A loop methionine lies in the middle of this site on 7,8-dihydroneopterin aldolase from Acidithrix, beside a helical surface with nonpolar side chains at its center and charged ones around its rim. The binder is an 87-residue helical minibinder. All structures and binding changes described here come from computation, not from experiments.

Target: MTKGTNSSSFAIELGVVEVRDLVVRGIHGLLPSERLTPQDFSISLKMRLSIQDAALYDDISGTVDYSLAATIVEEIVQGMSFDLVERLGYVIALTLMERFDTILSIWVLVKKLRPPMPSDLAYVGVEVTLNRNGESD

Starting binder: GMSPEEARETAKLFALLTKLMAEHYQIRLARVERSPERNSPEGRRLKRLYREVIRAARRILRLFEQGRNAEALRLYKEAVAYGNANL

In silico complex, binder last:
């Protein structure tokens, strides 16, 4: 009966559910050229949550449905038109945090893959992070 | 068909998206109202457009509150399309 504290065991830290480089066409930007036709945006997500129930018991209720998360992102990018990618990223982050109460923090990266500027670069982008612990009061 | 739980979660999602859409157009409306161009033909056009989408959003939210989800979703998609086509 003395095995508890001396047993070899591993602590499960918070996990991350990731969606990487989901490309969605949308109309977001201030410039007239950006408003004429849809452009490609790349959306990446990192959602931190407890994965203990999923890991220990193969229980899907303990995780985030990343197919649904991707669908929500597509609906936002295709269905709204913001002036700033900062607002787009914030709306994505807020919507996912409200939809999935298991998410403790979310990181969202929005990339413009073909920014309308003369510089020779791969993309410009914005990161937005929201944390649930700011709601503890 | 969608299950009753799936329908409820979809309604919650689109009610949130409707609130965020309305907030976006309220920000745009305030920006035009502070502009020296607020009474130009384009300024007047934009104010009308933004007010129309905000009114539609309020109606969509009432429909969700009444449980009229299919109707609310149809109107949501129409409001999005209207706003996008006229920006």
């Amino acid at each position: 009966m003395t095995k508890g504290t001396n047993s070899s065991s591993f602590a499960i830290e918070l996990g991350v559910v990731e969606v990487r480089d989901l490309v969605v066409r949308g109309i977001h930007g201030l410039l007239p050229s950006e408003r004429l036709t849809p452009q490609d945006f790349s959306i990446s997500l990192k959602m931190r949550l407890s994965i203990q129930d999923a890991a220990l018991y193969d229980d899907i209720s303990g995780t985030v449905d990343y197919s649904l998360a991707a669908t929500i992102v597509e609906e936002i990018v295709q269905g709204m038109s913001f002036d700033l990618v900062e607002r787009l990223g914030y709306v994505i982050a807020l919507t996912l945090m409200e939809r999935f109460d298991t998410i403790l923090s979310i990181w969202v990266l929005v990339k413009k893959l073909r920014p309308p500027m003369p510089s020779d670069l791969a993309y410009v982008g914005v990161e937005v992070t929201l944390n649930r612990n700011g709601e503890s009061d | 068909g969608m299950s009753p739980e799936e329908a409820r979660e979809t309604a919650k999602l689109f009610a949130l998206l409707t609130k965020l859409m309305a907030e976006h157009y309220q920000i745009r409306l305030a920006r035009v109202e502070r502009s020296p161009e607020r009474n130009s033909p384009e300024g007047r056009r934009l104010k009308r457009l933004y007010r129309e989408v905000i009114r539609a959003a309020r109606r969509i939210l009432r429909l969700f509150e009444q449980g009229r989800n299919a109707e609310a979703l149809r109107l949501y998609k129409e409001a999005v399309a209207y706003g996008n086509a006229n920006l």

Helix 1 of the binder supplies most of the starting interface. Its L13, F14, L16, L17 and L20 cover a patch formed by target I72, E75, I76, M80, L94, T95 and E98. Binder E9, E23, R28 and R31 make salt bridges around that patch, while helix 3 meets target G79 through V80. Each mutant is compared with the template, the best design up to that point.

L20I is predicted to leave binding about where it is. The branched isomer trades leucine's contact with target L94 for contacts with M80 and V91, apparently an even exchange within one hydrophobic patch. The template keeps L20.

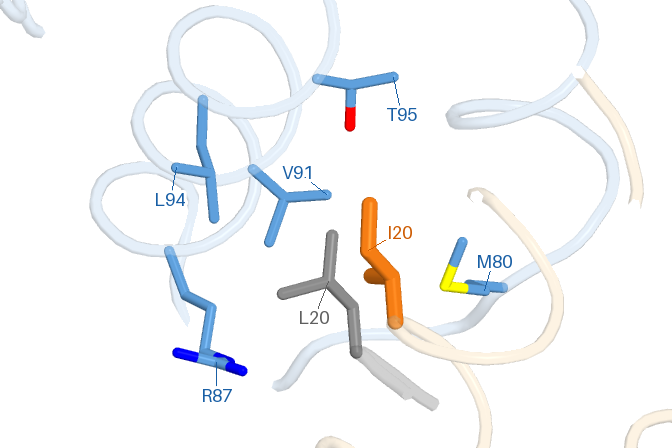
L20I near target M80, V91 and L94, with the old side chain gray, the new one orange and target residues blue. Each close-up shows one of several predicted models, with close polar atoms joined by dashes; the text follows the consensus of the predictions, so the two can differ.

E23D against the template is a predicted tie. Glutamate forms a salt bridge with target R87, which the shorter aspartate only grazes, and binder L20 loses contact with target L94. Neither loss costs much here, and E23 stays.

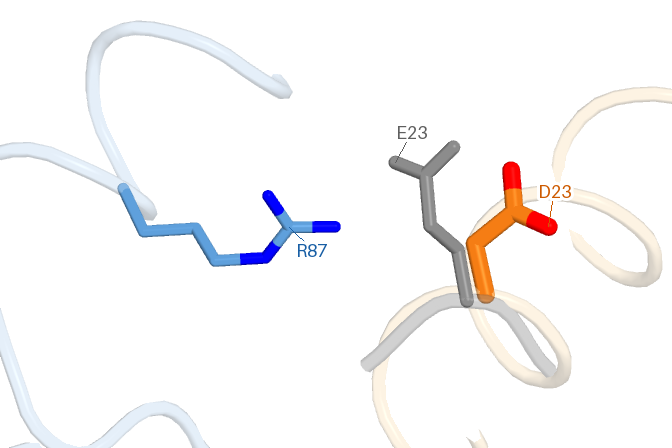
E23D beside target R87.

The computed effect of E9V on binding is unfavorable. Valine still rests against target R99 but cannot form glutamate's salt bridge with it, which suggests that the charge matters at this end of helix 1.

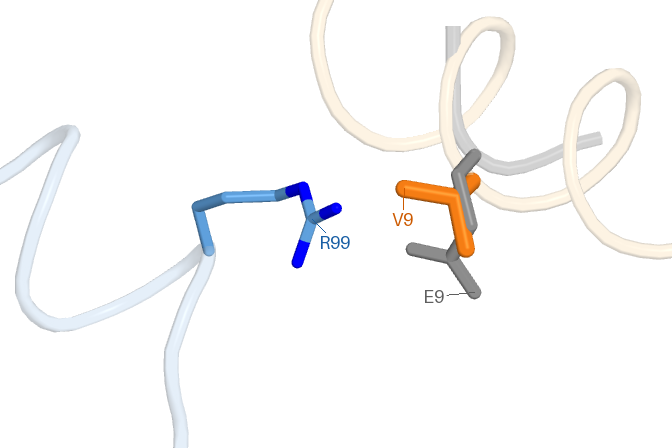
E9V beside target R99.

The K77H mutant is predicted to bind better. Lysine, on helix 3, has no lasting contact with the target, whereas histidine hydrogen-bonds to target E75. Binder N84 also gains a hydrogen bond to the backbone of target G79, so the benefit may come from helix 3 settling closer to the site. This mutant becomes the template.

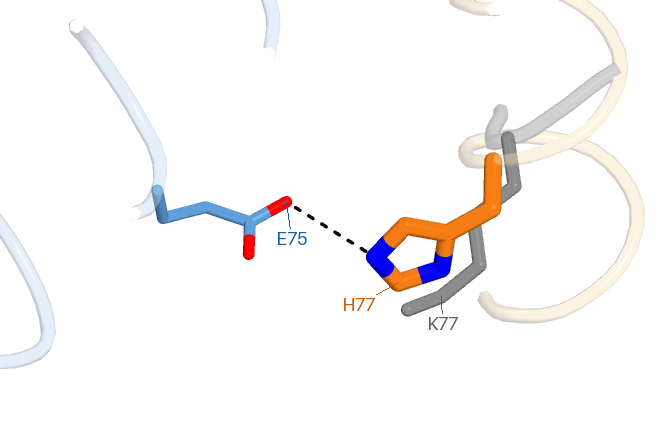
K77H beside target E75.

Predicted binding after E23D, now in the K77H background, is worse than the template's. Aspartate keeps the salt bridge to target R87 this time, and binder L17 gains contact with target M80, but binder N84 loses its bond to the G79 backbone. A shorter side chain may hold the bridge only by shifting the binder.

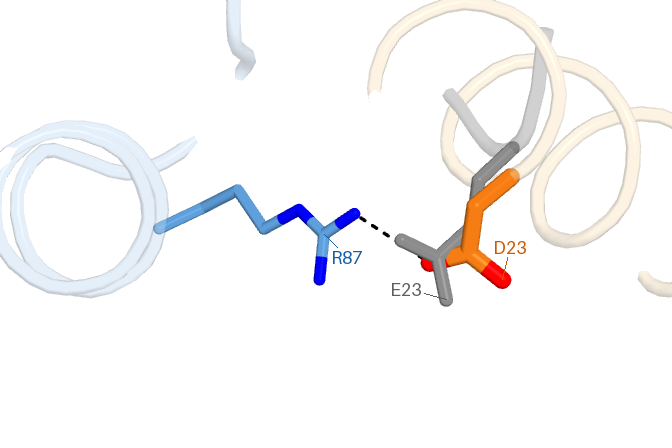
E23D in the K77H background, beside target R87.

E23Y greatly impairs modelled binding. Tyrosine lies against target R87 without offering it a countercharge, and the bond from binder N84 to target G79 is again lost. The ring's bulk probably adds to the cost of the missing salt bridge.

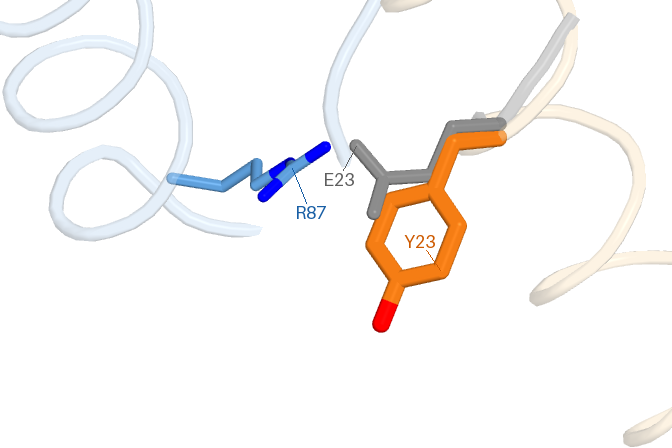
E23Y beside target R87.

L13F against the template gives the predicted advantage to the mutant. Leucine touches only target I72, while the larger ring reaches E75 and T95 as well, plausibly filling spare room between the target's helices. Binder H24 and Y25 gain contact with target M80, and N84 with target S81, although H24 loses its hydrogen bond to the S81 backbone. The template now carries K77H/L13F.

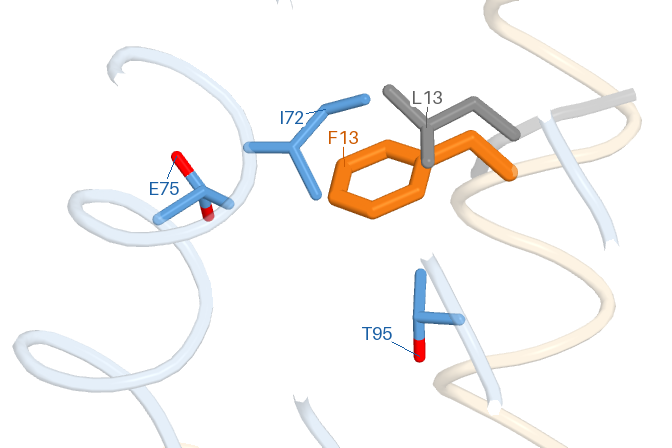
L13F among target I72, E75 and T95.

The predicted effect of L20Y is unfavorable. Tyrosine meets the same target residues as leucine does in this template, V91 and L94, so its extra size and hydroxyl find no new partner. Binder L87 picks up target R35, and binder R28 loses its hydrogen bond to the target S81 backbone, hinting at a small displacement.

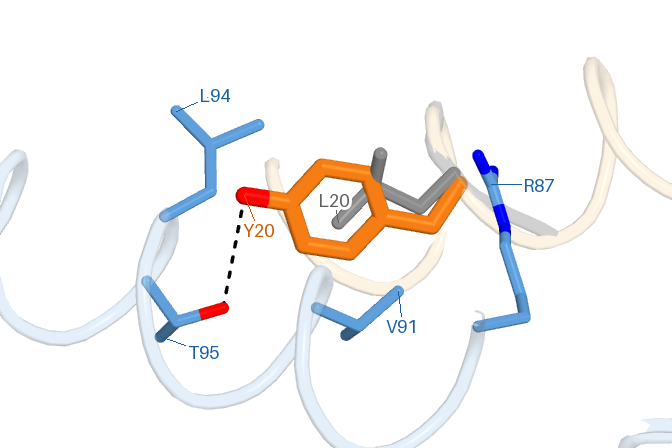
L20Y near target R87, V91, L94 and T95.

The Y76M mutant is expected to bind far worse. Binder Y76, on helix 3, only brushes target E75, yet with methionine the complex cannot be modelled reliably. So light a contact does not explain the loss. The ring may support the binder's own fold.

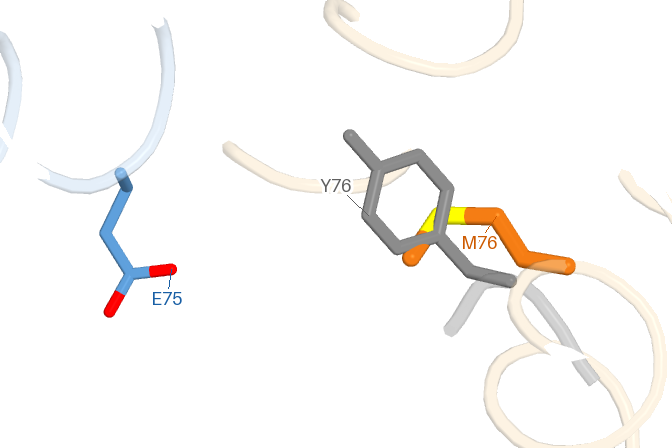
Y76M near target E75.

Predicted binding after R31H is on par with the template's. Arginine's salt bridge to target D83 disappears, and histidine finds no stable partner. The bridge may be dispensable because binder R28 also pairs with D83. The template retains R31.

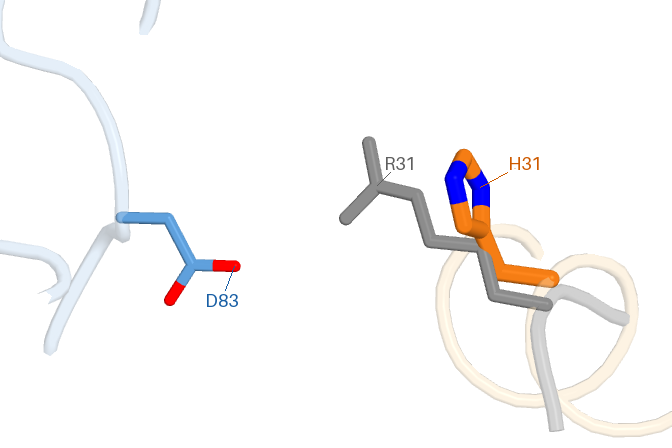
R31H near target D83.

L16V weakens modelled binding. Leucine spans target T95 and E98, but the shorter valine makes only glancing contact with E98. Binder E9 loses its packing against target R99 and R28 its bond to the S81 backbone, while binder L87 gains target R35. Valine seems too short to cover this surface.

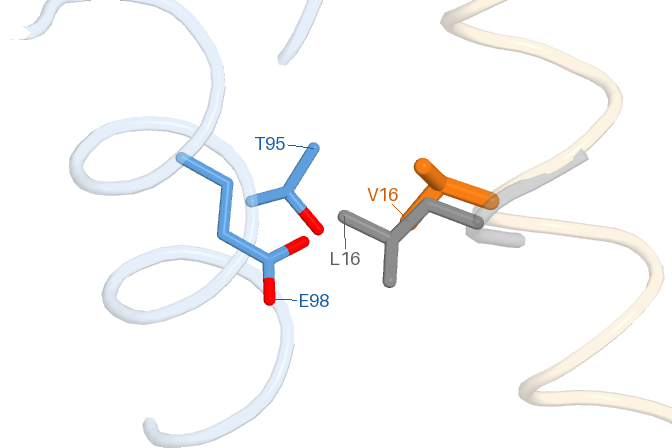
L16V near target T95 and E98.

F14I against the template leaves a large predicted advantage with the template. Phenylalanine lies against target E75, and isoleucine yields no trustworthy model of the complex. The broad ring may cover the glutamate's carbon chain in a way a branched side chain cannot, though there are no new contacts to confirm this.

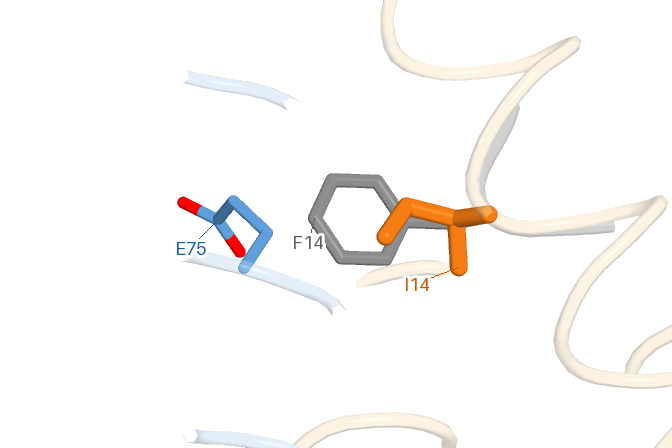
F14I near target E75.

The computed effect of L16Y is strongly unfavorable. Tyrosine touches and hydrogen-bonds to target T95 but gives up E98. Binder E9, F13 and L17 lose their packing against target R99, T95 and I76 respectively, despite gains from binder L20 to M80 and H24 to the S81 backbone. The ring probably pries helix 1 out of position, so leucine looks well sized between valine and tyrosine.

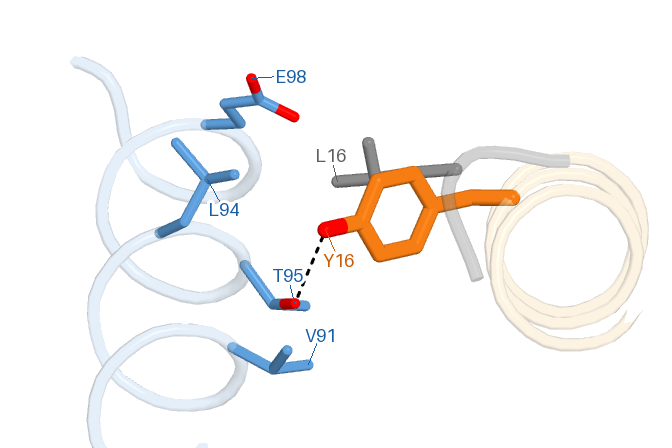
L16Y near target V91, L94, T95 and E98.

The F13Y mutant is predicted to bind worse. The ring keeps target I72 and T95 but loses E75, while binder R28 loses its bond to the S81 backbone and binder N84 its contact with target M80. The added hydroxyl gains no hydrogen bond and appears to suit this largely nonpolar spot poorly.

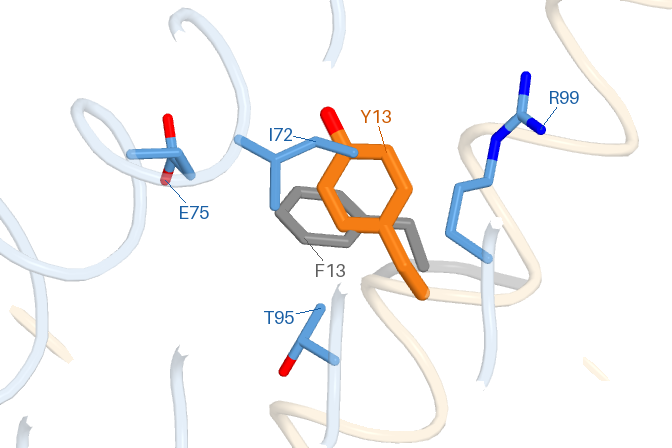
F13Y among target I72, E75, T95 and R99.

Predicted binding after F13G is far worse than the template's. Glycine gives up all of the ring's contacts, and binder H24, Y25 and N84 come away from target M80. New contacts from binder L16 to L94 and H24 to the S81 backbone do not compensate. An empty space and a more flexible helix could both contribute.

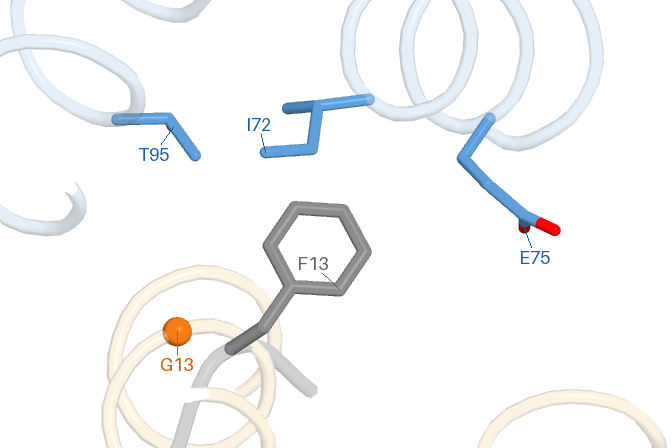
F13G near target I72, E75 and T95.

L17Y severely impairs modelled binding. Leucine sits against target I76 at the center of the interface, and with tyrosine no dependable binding arrangement emerges. The likeliest reading is that this enclosed position has no room for a large ring with a polar tip.

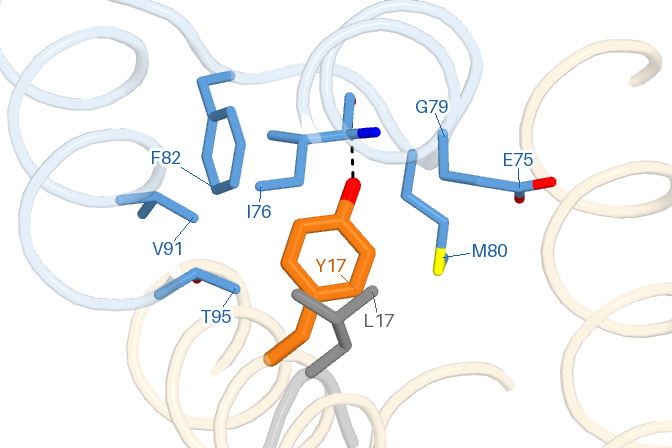
L17Y near target I76, M80, V91 and T95.

L20P against the template is a large predicted loss. Proline keeps target V91 and swaps L94 for M80, reaching the same partners as isoleucine did, so the backbone is the likelier problem: proline distorts a helix. Consistent with that, binder E9, F13 and F14 lose their packing against target R99, T95 and E75, while F13 shifts toward target L68 and T71, and binder L16 toward R99.

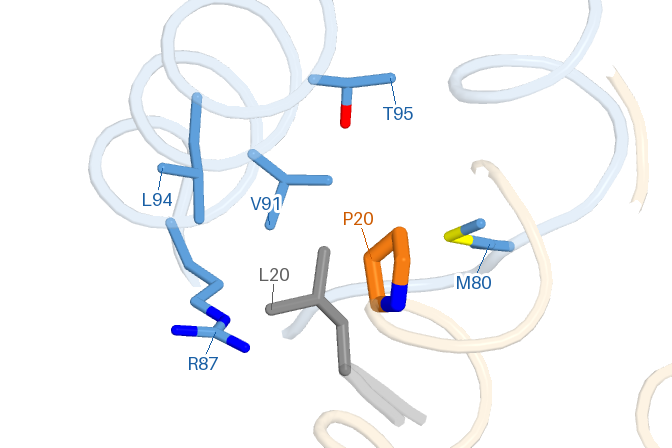
L20P near target M80, V91 and L94.

The computed effect of H77R is neutral. In the current template, histidine makes only faint contact with target E75. Arginine forms a salt bridge there, but binder R28 loses its bond to the target S81 backbone, and the changes may cancel. The template keeps H77.

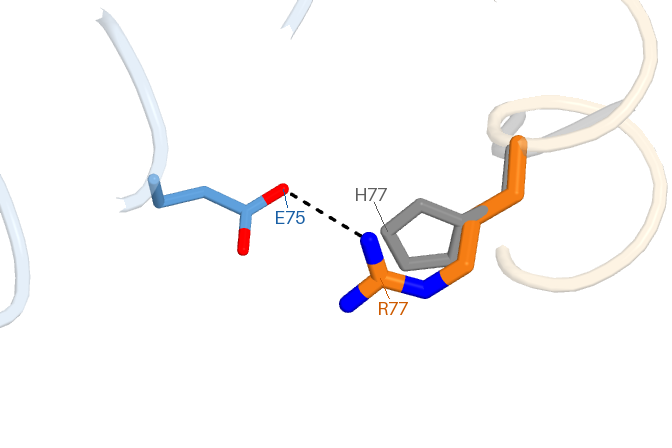
H77R beside target E75.

The E23L mutant is expected to bind worse. Leucine cannot pair with target R87 and hardly reaches it. Binder H24, Y25 and R28 also lose contacts with target F82, M80 and S81, against gains from binder F13 to I76 and binder L87 to R35. As with tyrosine, removing the acid seems to unsettle the contacts with the target's loop.

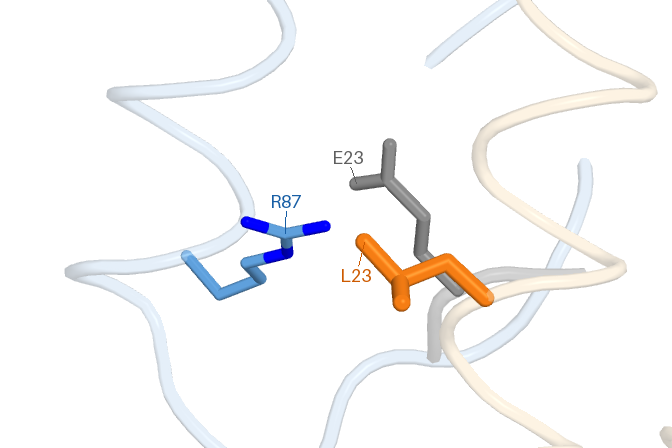
E23L beside target R87.

The best design overall is K77H/L13F, which has a confidently modelled interface and is predicted to bind far better than the starting binder.

Final binder: GMSPEEARETAKFFALLTKLMAEHYQIRLARVERSPERNSPEGRRLKRLYREVIRAARRILRLFEQGRNAEALRLYHEAVAYGNANL

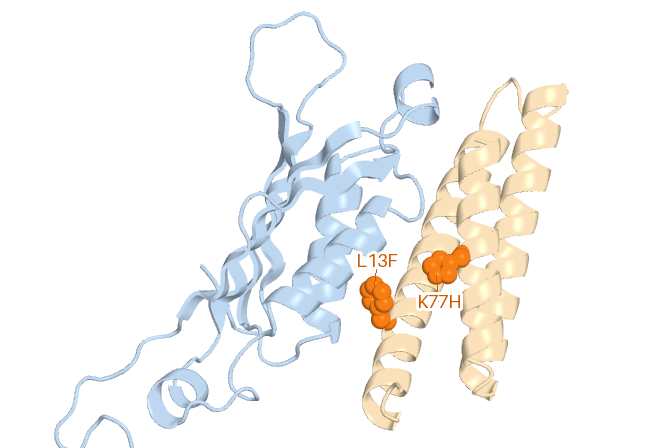
The final complex, with the target pale blue, the binder pale orange and the side chains of F13 and H77 as orange spheres.

The predictions favor a closely fitted nonpolar face on binder helix 1. Position 13 does best with phenylalanine across target I72, E75 and T95, ahead of leucine, tyrosine and glycine. F14 is best left against target E75, L16 over T95 and E98, and L17 against I76. Position 20, by target V91 and L94, suits leucine, with isoleucine comparable in the starting background. In the final model, binder M21, H24, Y25, V80 and N84 surround target M80, and R28 and N84 hydrogen-bond to the backbone of its loop.

At the rim, the predictions favor glutamate at binder positions 9 and 23, facing target R99 and R87. Aspartate at 23 is tolerated in only one of the backgrounds tried, whereas the salt bridge from binder R31 to target D83 appears optional. On helix 3, histidine or arginine at 77 is preferred near target E75, and Y76 is worth keeping despite its slight contact. The changes to avoid are tyrosine at binder positions 13, 16, 17, 20 and 23, smaller side chains at 13, 14 and 16, proline at 20, and loss of either acid that faces R87 or R99.